The binder covered a largely helical face of an HPr family phosphocarrier protein from a Planctomycetaceae bacterium. Exposed leucine, methionine and phenylalanine side chains made a hydrophobic patch there, bordered by serines, threonines, glutamines and arginines.

Target sequence: MSVSMGKSQTETRSVELCLEQGLHLRVCSLLVSIVTPFDGSVKISHQDRTADATSMFELLQLVALKGAVLEIEANGNDPTSVIDQIEEVLSGKREY

Starting design, a 94-residue minibinder: SEELSFEEIERRAERLLASPSLSPRQREMLRVIRAAARQAQAESDSPADREIAREFLQAFVLKVAGNRDEALRSLRRLKRRHPDFHVREEEIRQ

Modelled complex:
Amino acid sequence: MSVSMGKSQTETRSVELCLEQGLHLRVCSLLVSIVTPFDGSVKISHQDRTADATSMFELLQLVALKGAVLEIEANGNDPTSVIDQIEEVLSGKREY
Amino acid sequence: SEELSFEEIERRAERLLASPSLSPRQREMLRVIRAAARQAQAESDSPADREIAREFLQAFVLKVAGNRDEALRSLRRLKRRHPDFHVREEEIRQ
């Protein structure tokens, strides 16, 4: 592994939403808190809708229910780490 | 500041949706607000989660109604009462 100064990396991952209430307000707030300090950008997509993961309303407009498959795209420094945290939330492995 | 019930939030969203002059963005926001109010009223498991949802949705229906100062006060009250709840004030200011 080499360190590349100034390099942005893009990673995508498909994650199934396992939460009984779906992508509701409290979960969206937690996602915003995870993504806000991330040095980069995160988009979450459901079907034809795409949300900036720092926006509560864009996340809510995804209208994602339990069982939805969400595509996460992170572009920035260490996108794997932020996607891992998002997956923990969506999979119900992180208490909120 | 007045505290709105979920029913009042829904009624305000419905009245605003009837306006012929809404932008597509405002219309989408109101649809999200209405749906989220219905879901929170039906499915919130705790008093804290219900309070968070009510205050958040109140702030945003007030924003769309043009009551930006009241919307900011509602959002700030929410953040003060529930510091673990993360929302950017910029969503109201913009």

Every structure and binding effect described here was predicted by computation, not measured. Each variant carried several replacements in the binder and was compared with the running best, initially the starting design.

## Variant 1

Q39->N/R88->T/E91->S was predicted to bind less well than the running best. Binder R88 had hydrogen-bonded to the backbone of target T54, and binder E91 to target S55 and the backbone of M56 and F57. The shorter replacements lost these bonds, probably for lack of reach, although N39 still bonded to target Q21.

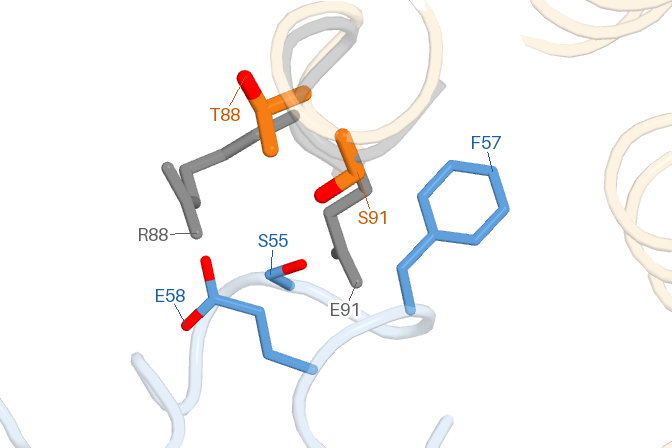
E91->S and R88->T near target S55, F57 and E58, with the old binder laid onto the new pose; old side chains are gray, new ones orange and target residues blue. The close-ups each come from a single predicted structure, whose polar contacts are dashed; only those that persist from model to model count as bonds in the text.

## Variant 2

The complex bearing E28->D/F60->V/R88->V was predicted to be far looser than that of the running best. No reliable pose emerged, so the new contacts were unknown. The replacements removed a binder ring that had rested on target F57 and the arginine that had bonded to target T54.

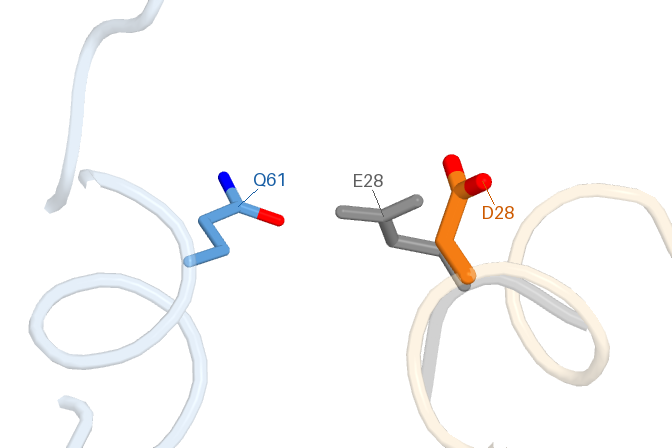
E28->D near target Q61, with the variant laid onto the earlier design's pose.

## Variant 3

D49->Q/F60->I/E91->L greatly hindered predicted binding, and this variant could not be placed with confidence either. Neutral glutamine could not reproduce binder D49's salt bridge to target R26, nor could leucine supply E91's side-chain hydrogen bonds. Either loss, or that of the F60 ring, might have contributed.

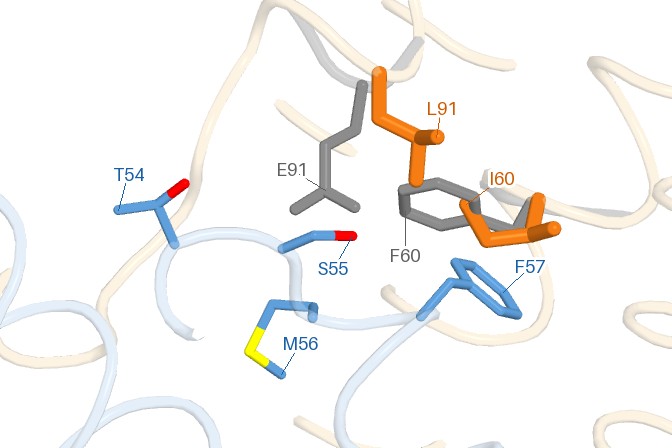
E91->L and F60->I near target T54, S55, M56 and F57, with the variant laid onto the earlier design's pose.

## Variant 4

The predicted call on E43->I/F56->L/F85->N was reduced binding. In helix 3, binder F56 had nestled among target L25, M56, F57 and L60, while binder F85 had covered target S29 and M56 from a loop. Both replacements only grazed the surface, and the pose moved. New contact between I43 and target Q21 apparently did not make up for the missing rings.

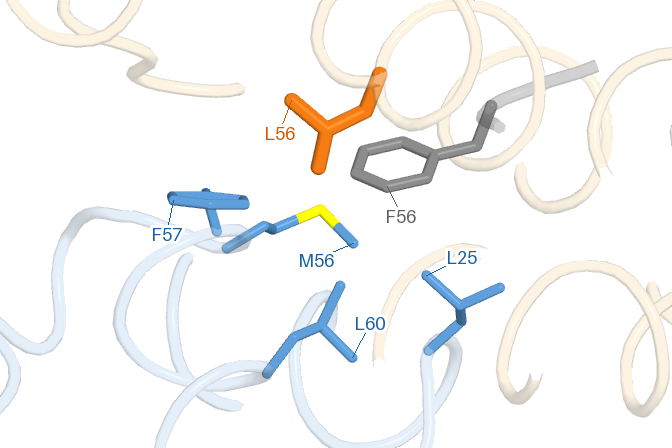
F56->L beside target L25, M56, F57 and L60.

## Variant 5

A37->M/F85->L/H86->E against the running best was a predicted tie. Binder L85 lay against target L25 and S29, and M37 newly reached target L25 and L60. E86 kept the backbone hydrogen bond to target S29, a bond that needs no particular side chain. These contacts may have offset losses at binder V32 and Q39. The starting design remained the running best.

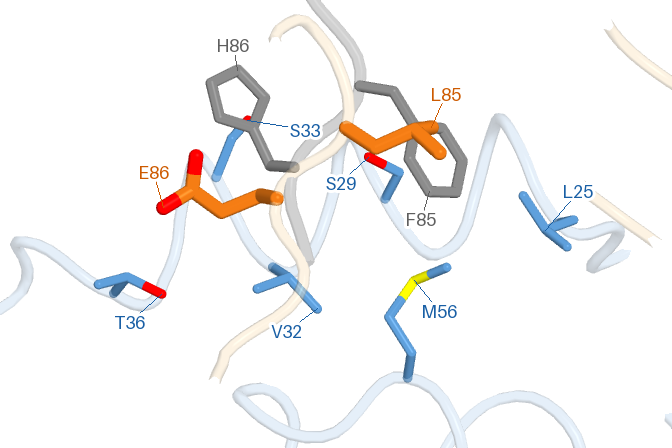
H86->E and F85->L among target L25, S29, V32, S33, T36 and M56.

## Variant 6

With E43->D/D45->Y/F60->W, the modelled complex was looser than with the running best. Binder W60 spread across target F57, L60 and Q61, and Y45 met target R26. However, binder M29, V32 and I33 all lost contact with target F57, suggesting that the larger ring crowded out its neighbours.

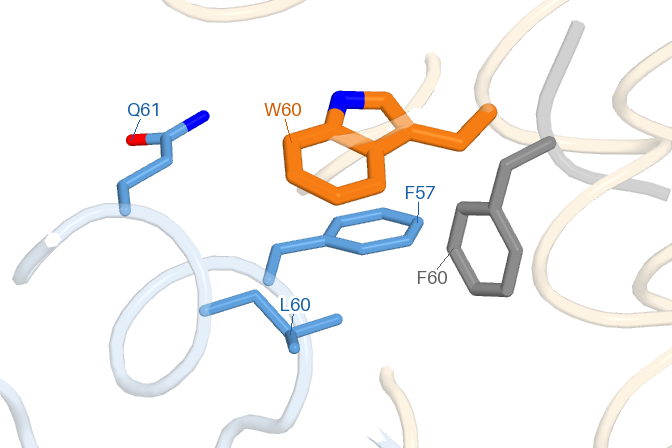
F60->W beside target F57, L60 and Q61.

## Variant 7

V32->T/A53->G/S74->F was essentially neutral for predicted binding and was not kept. Threonine, shaped much like valine, held binder position 32 against target F57 and Q61 but let go of L60. Binder position 53 only brushed target L25 before and after, and position 74 stayed clear of the target.

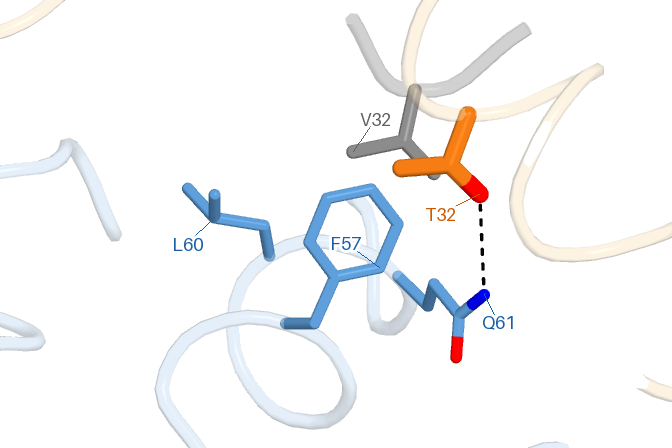
V32->T beside target F57, L60 and Q61.

## Variant 8

For E28->D/I33->V/F56->Y, the prediction was sharply reduced binding. The pose shifted, binder V33 lost target F57, and Y56 retained only target M56. Tyrosine's hydroxyl may have been poorly accommodated in the hydrophobic patch. New salt bridges from binder D28 to target R49 and binder D45 to target R26 did not rescue the variant.

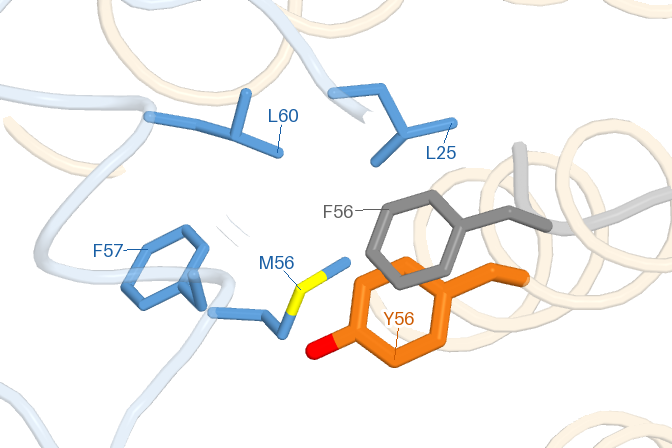
F56->Y beside target L25, M56, F57 and L60.

## Variant 9

Between L4->E/Q39->A/H86->N and the running best, the predicted advantage went to the running best. Alanine removed binder Q39's hydrogen bond to the backbone of target Q21. Binder N86 touched target V32 and S33 but lacked the backbone bond to S29. Position 4 made no steady contact, so the lost bonds seemed the likelier cause.

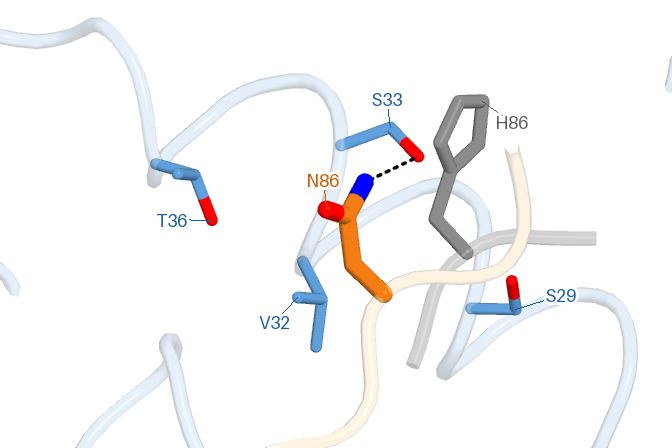
H86->N near target S29, V32, S33 and T36.

## Variant 10

The complex with F56->W/F85->K/H86->L was expected to be much looser than with the running best. In an altered pose, binder W56 kept only target M56, K85 made no lasting contact, and L86 moved to target T36. Binder V87 and E91 also stopped packing against target M56. Extra bulk and a charge beside the hydrophobic patch may both have disturbed the fit.

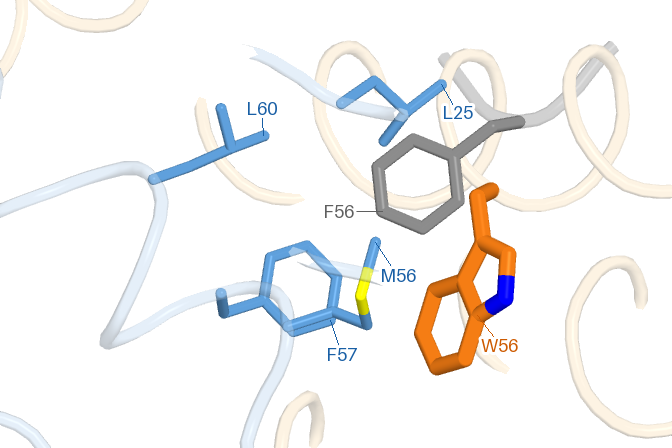
F56->W beside target L25, M56, F57 and L60.

## Variant 11

In the prediction, V32->L/F56->W/V87->L strongly hindered binding. This time binder W56 reached the same target residues as phenylalanine had. Yet binder L32 lost target F57, L87 lost target M56, and E91 no longer nestled against target S55 and M56. The enlarged side chains may have propped the surfaces apart.

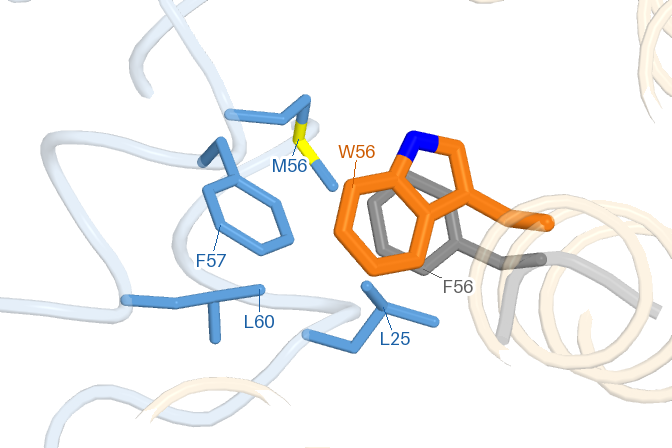
F56->W among target L25, M56, F57 and L60.

## Variant 12

D45->H/D49->Q/D84->N lowered predicted binding. It removed acidic side chains from the binder, and none of the replacements held a steady contact. Binder D45 and D84 had only skimmed the target, whereas D49 had paired with target R26, making that salt bridge a plausible part of the cost. Binder Q39 and V87 also lost their contacts.

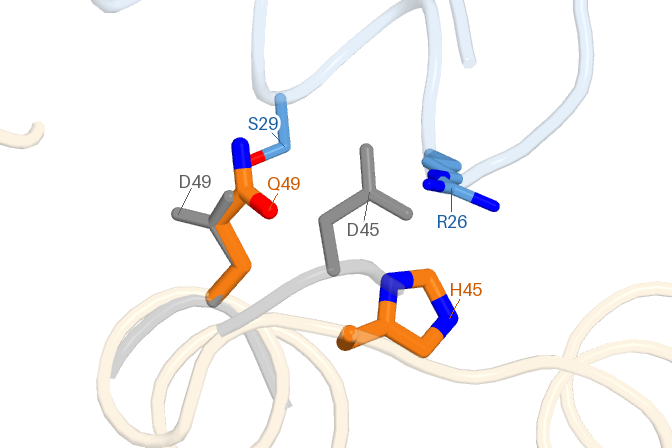
D49->Q and D45->H near target R26 and S29, with the old binder laid onto the new pose.

## Variant 13

A35->R/E51->D/S74->W held the predicted advantage over the running best and took its place. In binder helix 2, A35 had made no steady contact, but arginine reached far enough to hydrogen-bond to the backbone of target L60 and lie along V63. Binder R88 also added a bond to target T54. D51 and W74 stayed off the interface, so R35 was the likeliest contributor, though it was not tested alone.

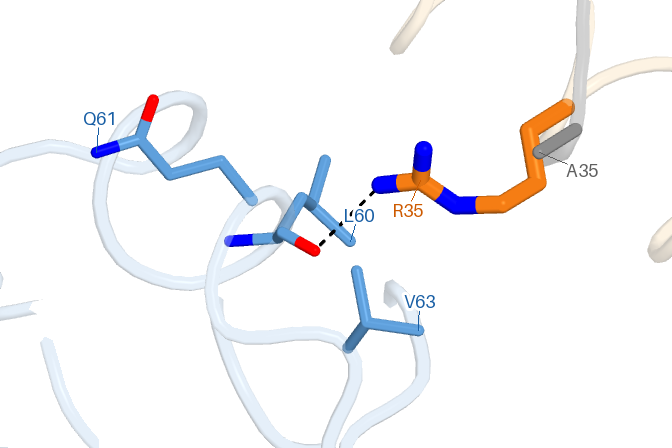
A35->R beside target L60, Q61 and V63.

## Variant 14

Adding F56->Y/D84->N/R88->E gave a looser predicted complex than the new running best. Binder Y56 kept target L25 and M56 but lost F57 and L60. N84 gave up the salt bridge that D84 had made to target R26 in the running best. The charge reversal at binder position 88 removed the hydrogen bonds to target T54, so any of the replacements could have mattered.

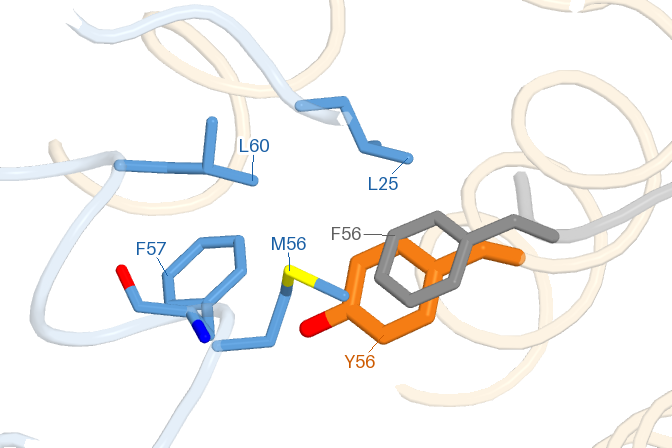
F56->Y near target L25, M56, F57 and L60.

## Variant 15

E43->L/F56->M/F85->D was computed to hinder binding severely. Binder M56 made only glancing contact with target S29 and M56, D85 scarcely met S29, and the pose changed despite L43 settling against target H24. As in variant 4, both phenylalanines were gone, and a flexible chain and a carboxylate probably made poor cover for the hydrophobic patch.

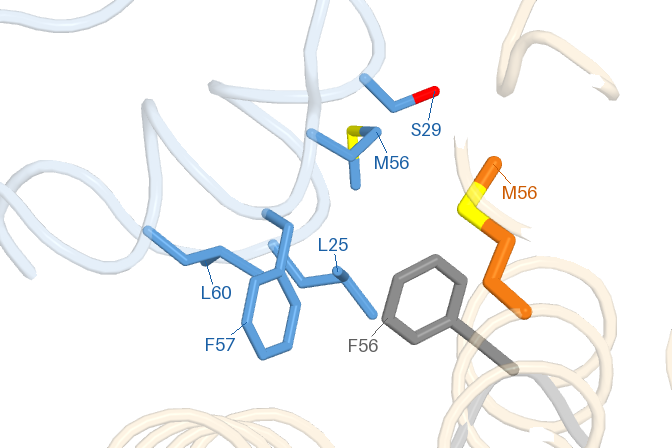
F56->M near target L25, S29, M56, F57 and L60.

## Variant 16

The call on R35->K/Q39->G/A53->N was a large fall in predicted binding. Lysine kept the charge of binder R35 but not its contacts with target L60 and V63, hinting that arginine's reach and hydrogen-bonding geometry mattered. G39 erased what had become a faint contact and may have weakened helix 2. Binder N53 placed a polar group against target L25.

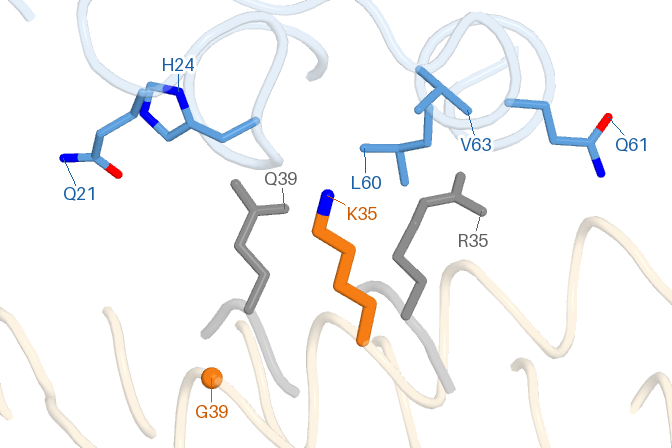
R35->K and Q39->G near target Q21, H24, L60, Q61 and V63.

## Variant 17

Set against the running best, I9->L/S46->D/N67->D came out ahead in predicted binding and was carried forward. Binder D46 came just within reach of target R26, perhaps adding electrostatic attraction, while L9 and D67 made no steady contact. Binder A36 gained target L60, but I33, F56 and F60 all lost target F57. The contacts did not clearly explain the gain.

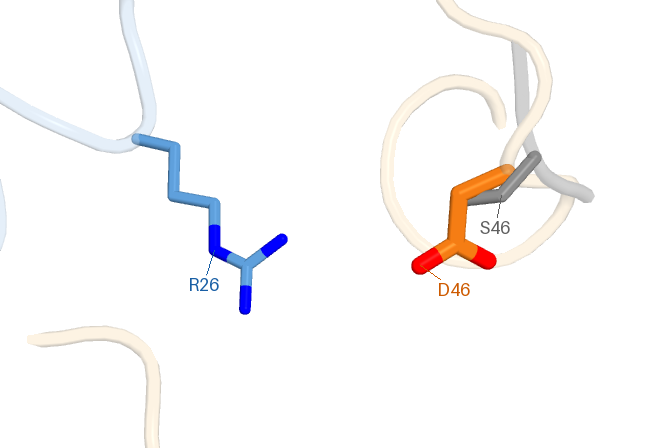
S46->D near target R26.

## Variant 18

The complex bearing E28->D/A36->G/H86->N was predicted to be far looser than with the running best. By then binder E28 formed a salt bridge with target R49 and a hydrogen bond with Q61, and the shorter aspartate kept neither. G36 lost target L60 and may have destabilized its helix. Binder N86 retained the backbone bond to target S29, pointing suspicion toward the other replacements.

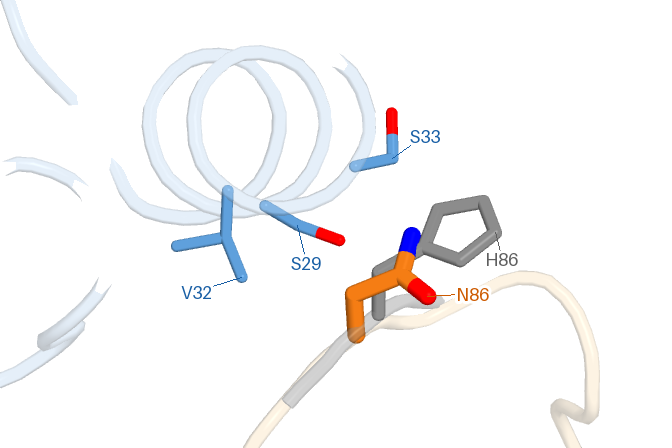
H86->N beside target S29, V32 and S33.

## The final design and what the target favored

Variant 17 was the best overall, combining A35->R/E51->D/S74->W with I9->L/S46->D/N67->D. It had a confidently modelled interface and was predicted to bind far better than the starting design.

Final sequence: SEELSFEELERRAERLLASPSLSPRQREMLRVIRRAARQAQAESDDPADRDIAREFLQAFVLKVAGDRDEALRWLRRLKRRHPDFHVREEEIRQ

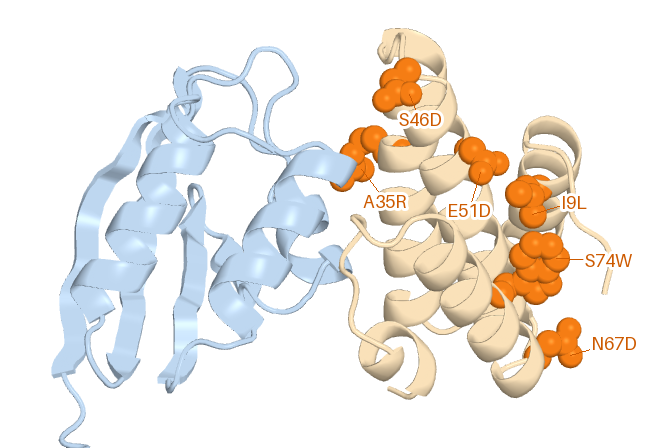
The whole final complex, with the target pale blue, the binder pale orange and side chains that differ from the start as orange spheres.

The predictions favored close hydrophobic cover of target L25, M56, F57 and L60, supplied by binder M29, V32, A36, F56, F85 and V87. Every variant that replaced binder F56 fared worse, whether with leucine, methionine, tyrosine or tryptophan. Leucine at position 85 and threonine at 32 appeared in ties, whereas polar or charged residues at 85 appeared only in losses. Replacing binder F60 also always accompanied a loss, although it had no steady contact in the final design.

Around that patch, the predictions favored long polar side chains and complementary charges: binder E28 toward target R49 and Q61, D49 toward R26, Q39 toward Q21, R88 toward T54, and E91 toward S55 and the following backbone. Binder R35 lay along target V63, though its bond to L60 was absent from the final model. Binder position 86 contributed a backbone bond to target S29, with histidine or glutamate in the better-faring designs.

Because replacements always came in groups, these preferences remained inferences. The predictions argued against shortening the polar side chains that reached the target, neutralizing the acids near target R26, introducing glycine into binder helix 2, and forcing extra bulk or charge into the hydrophobic centre.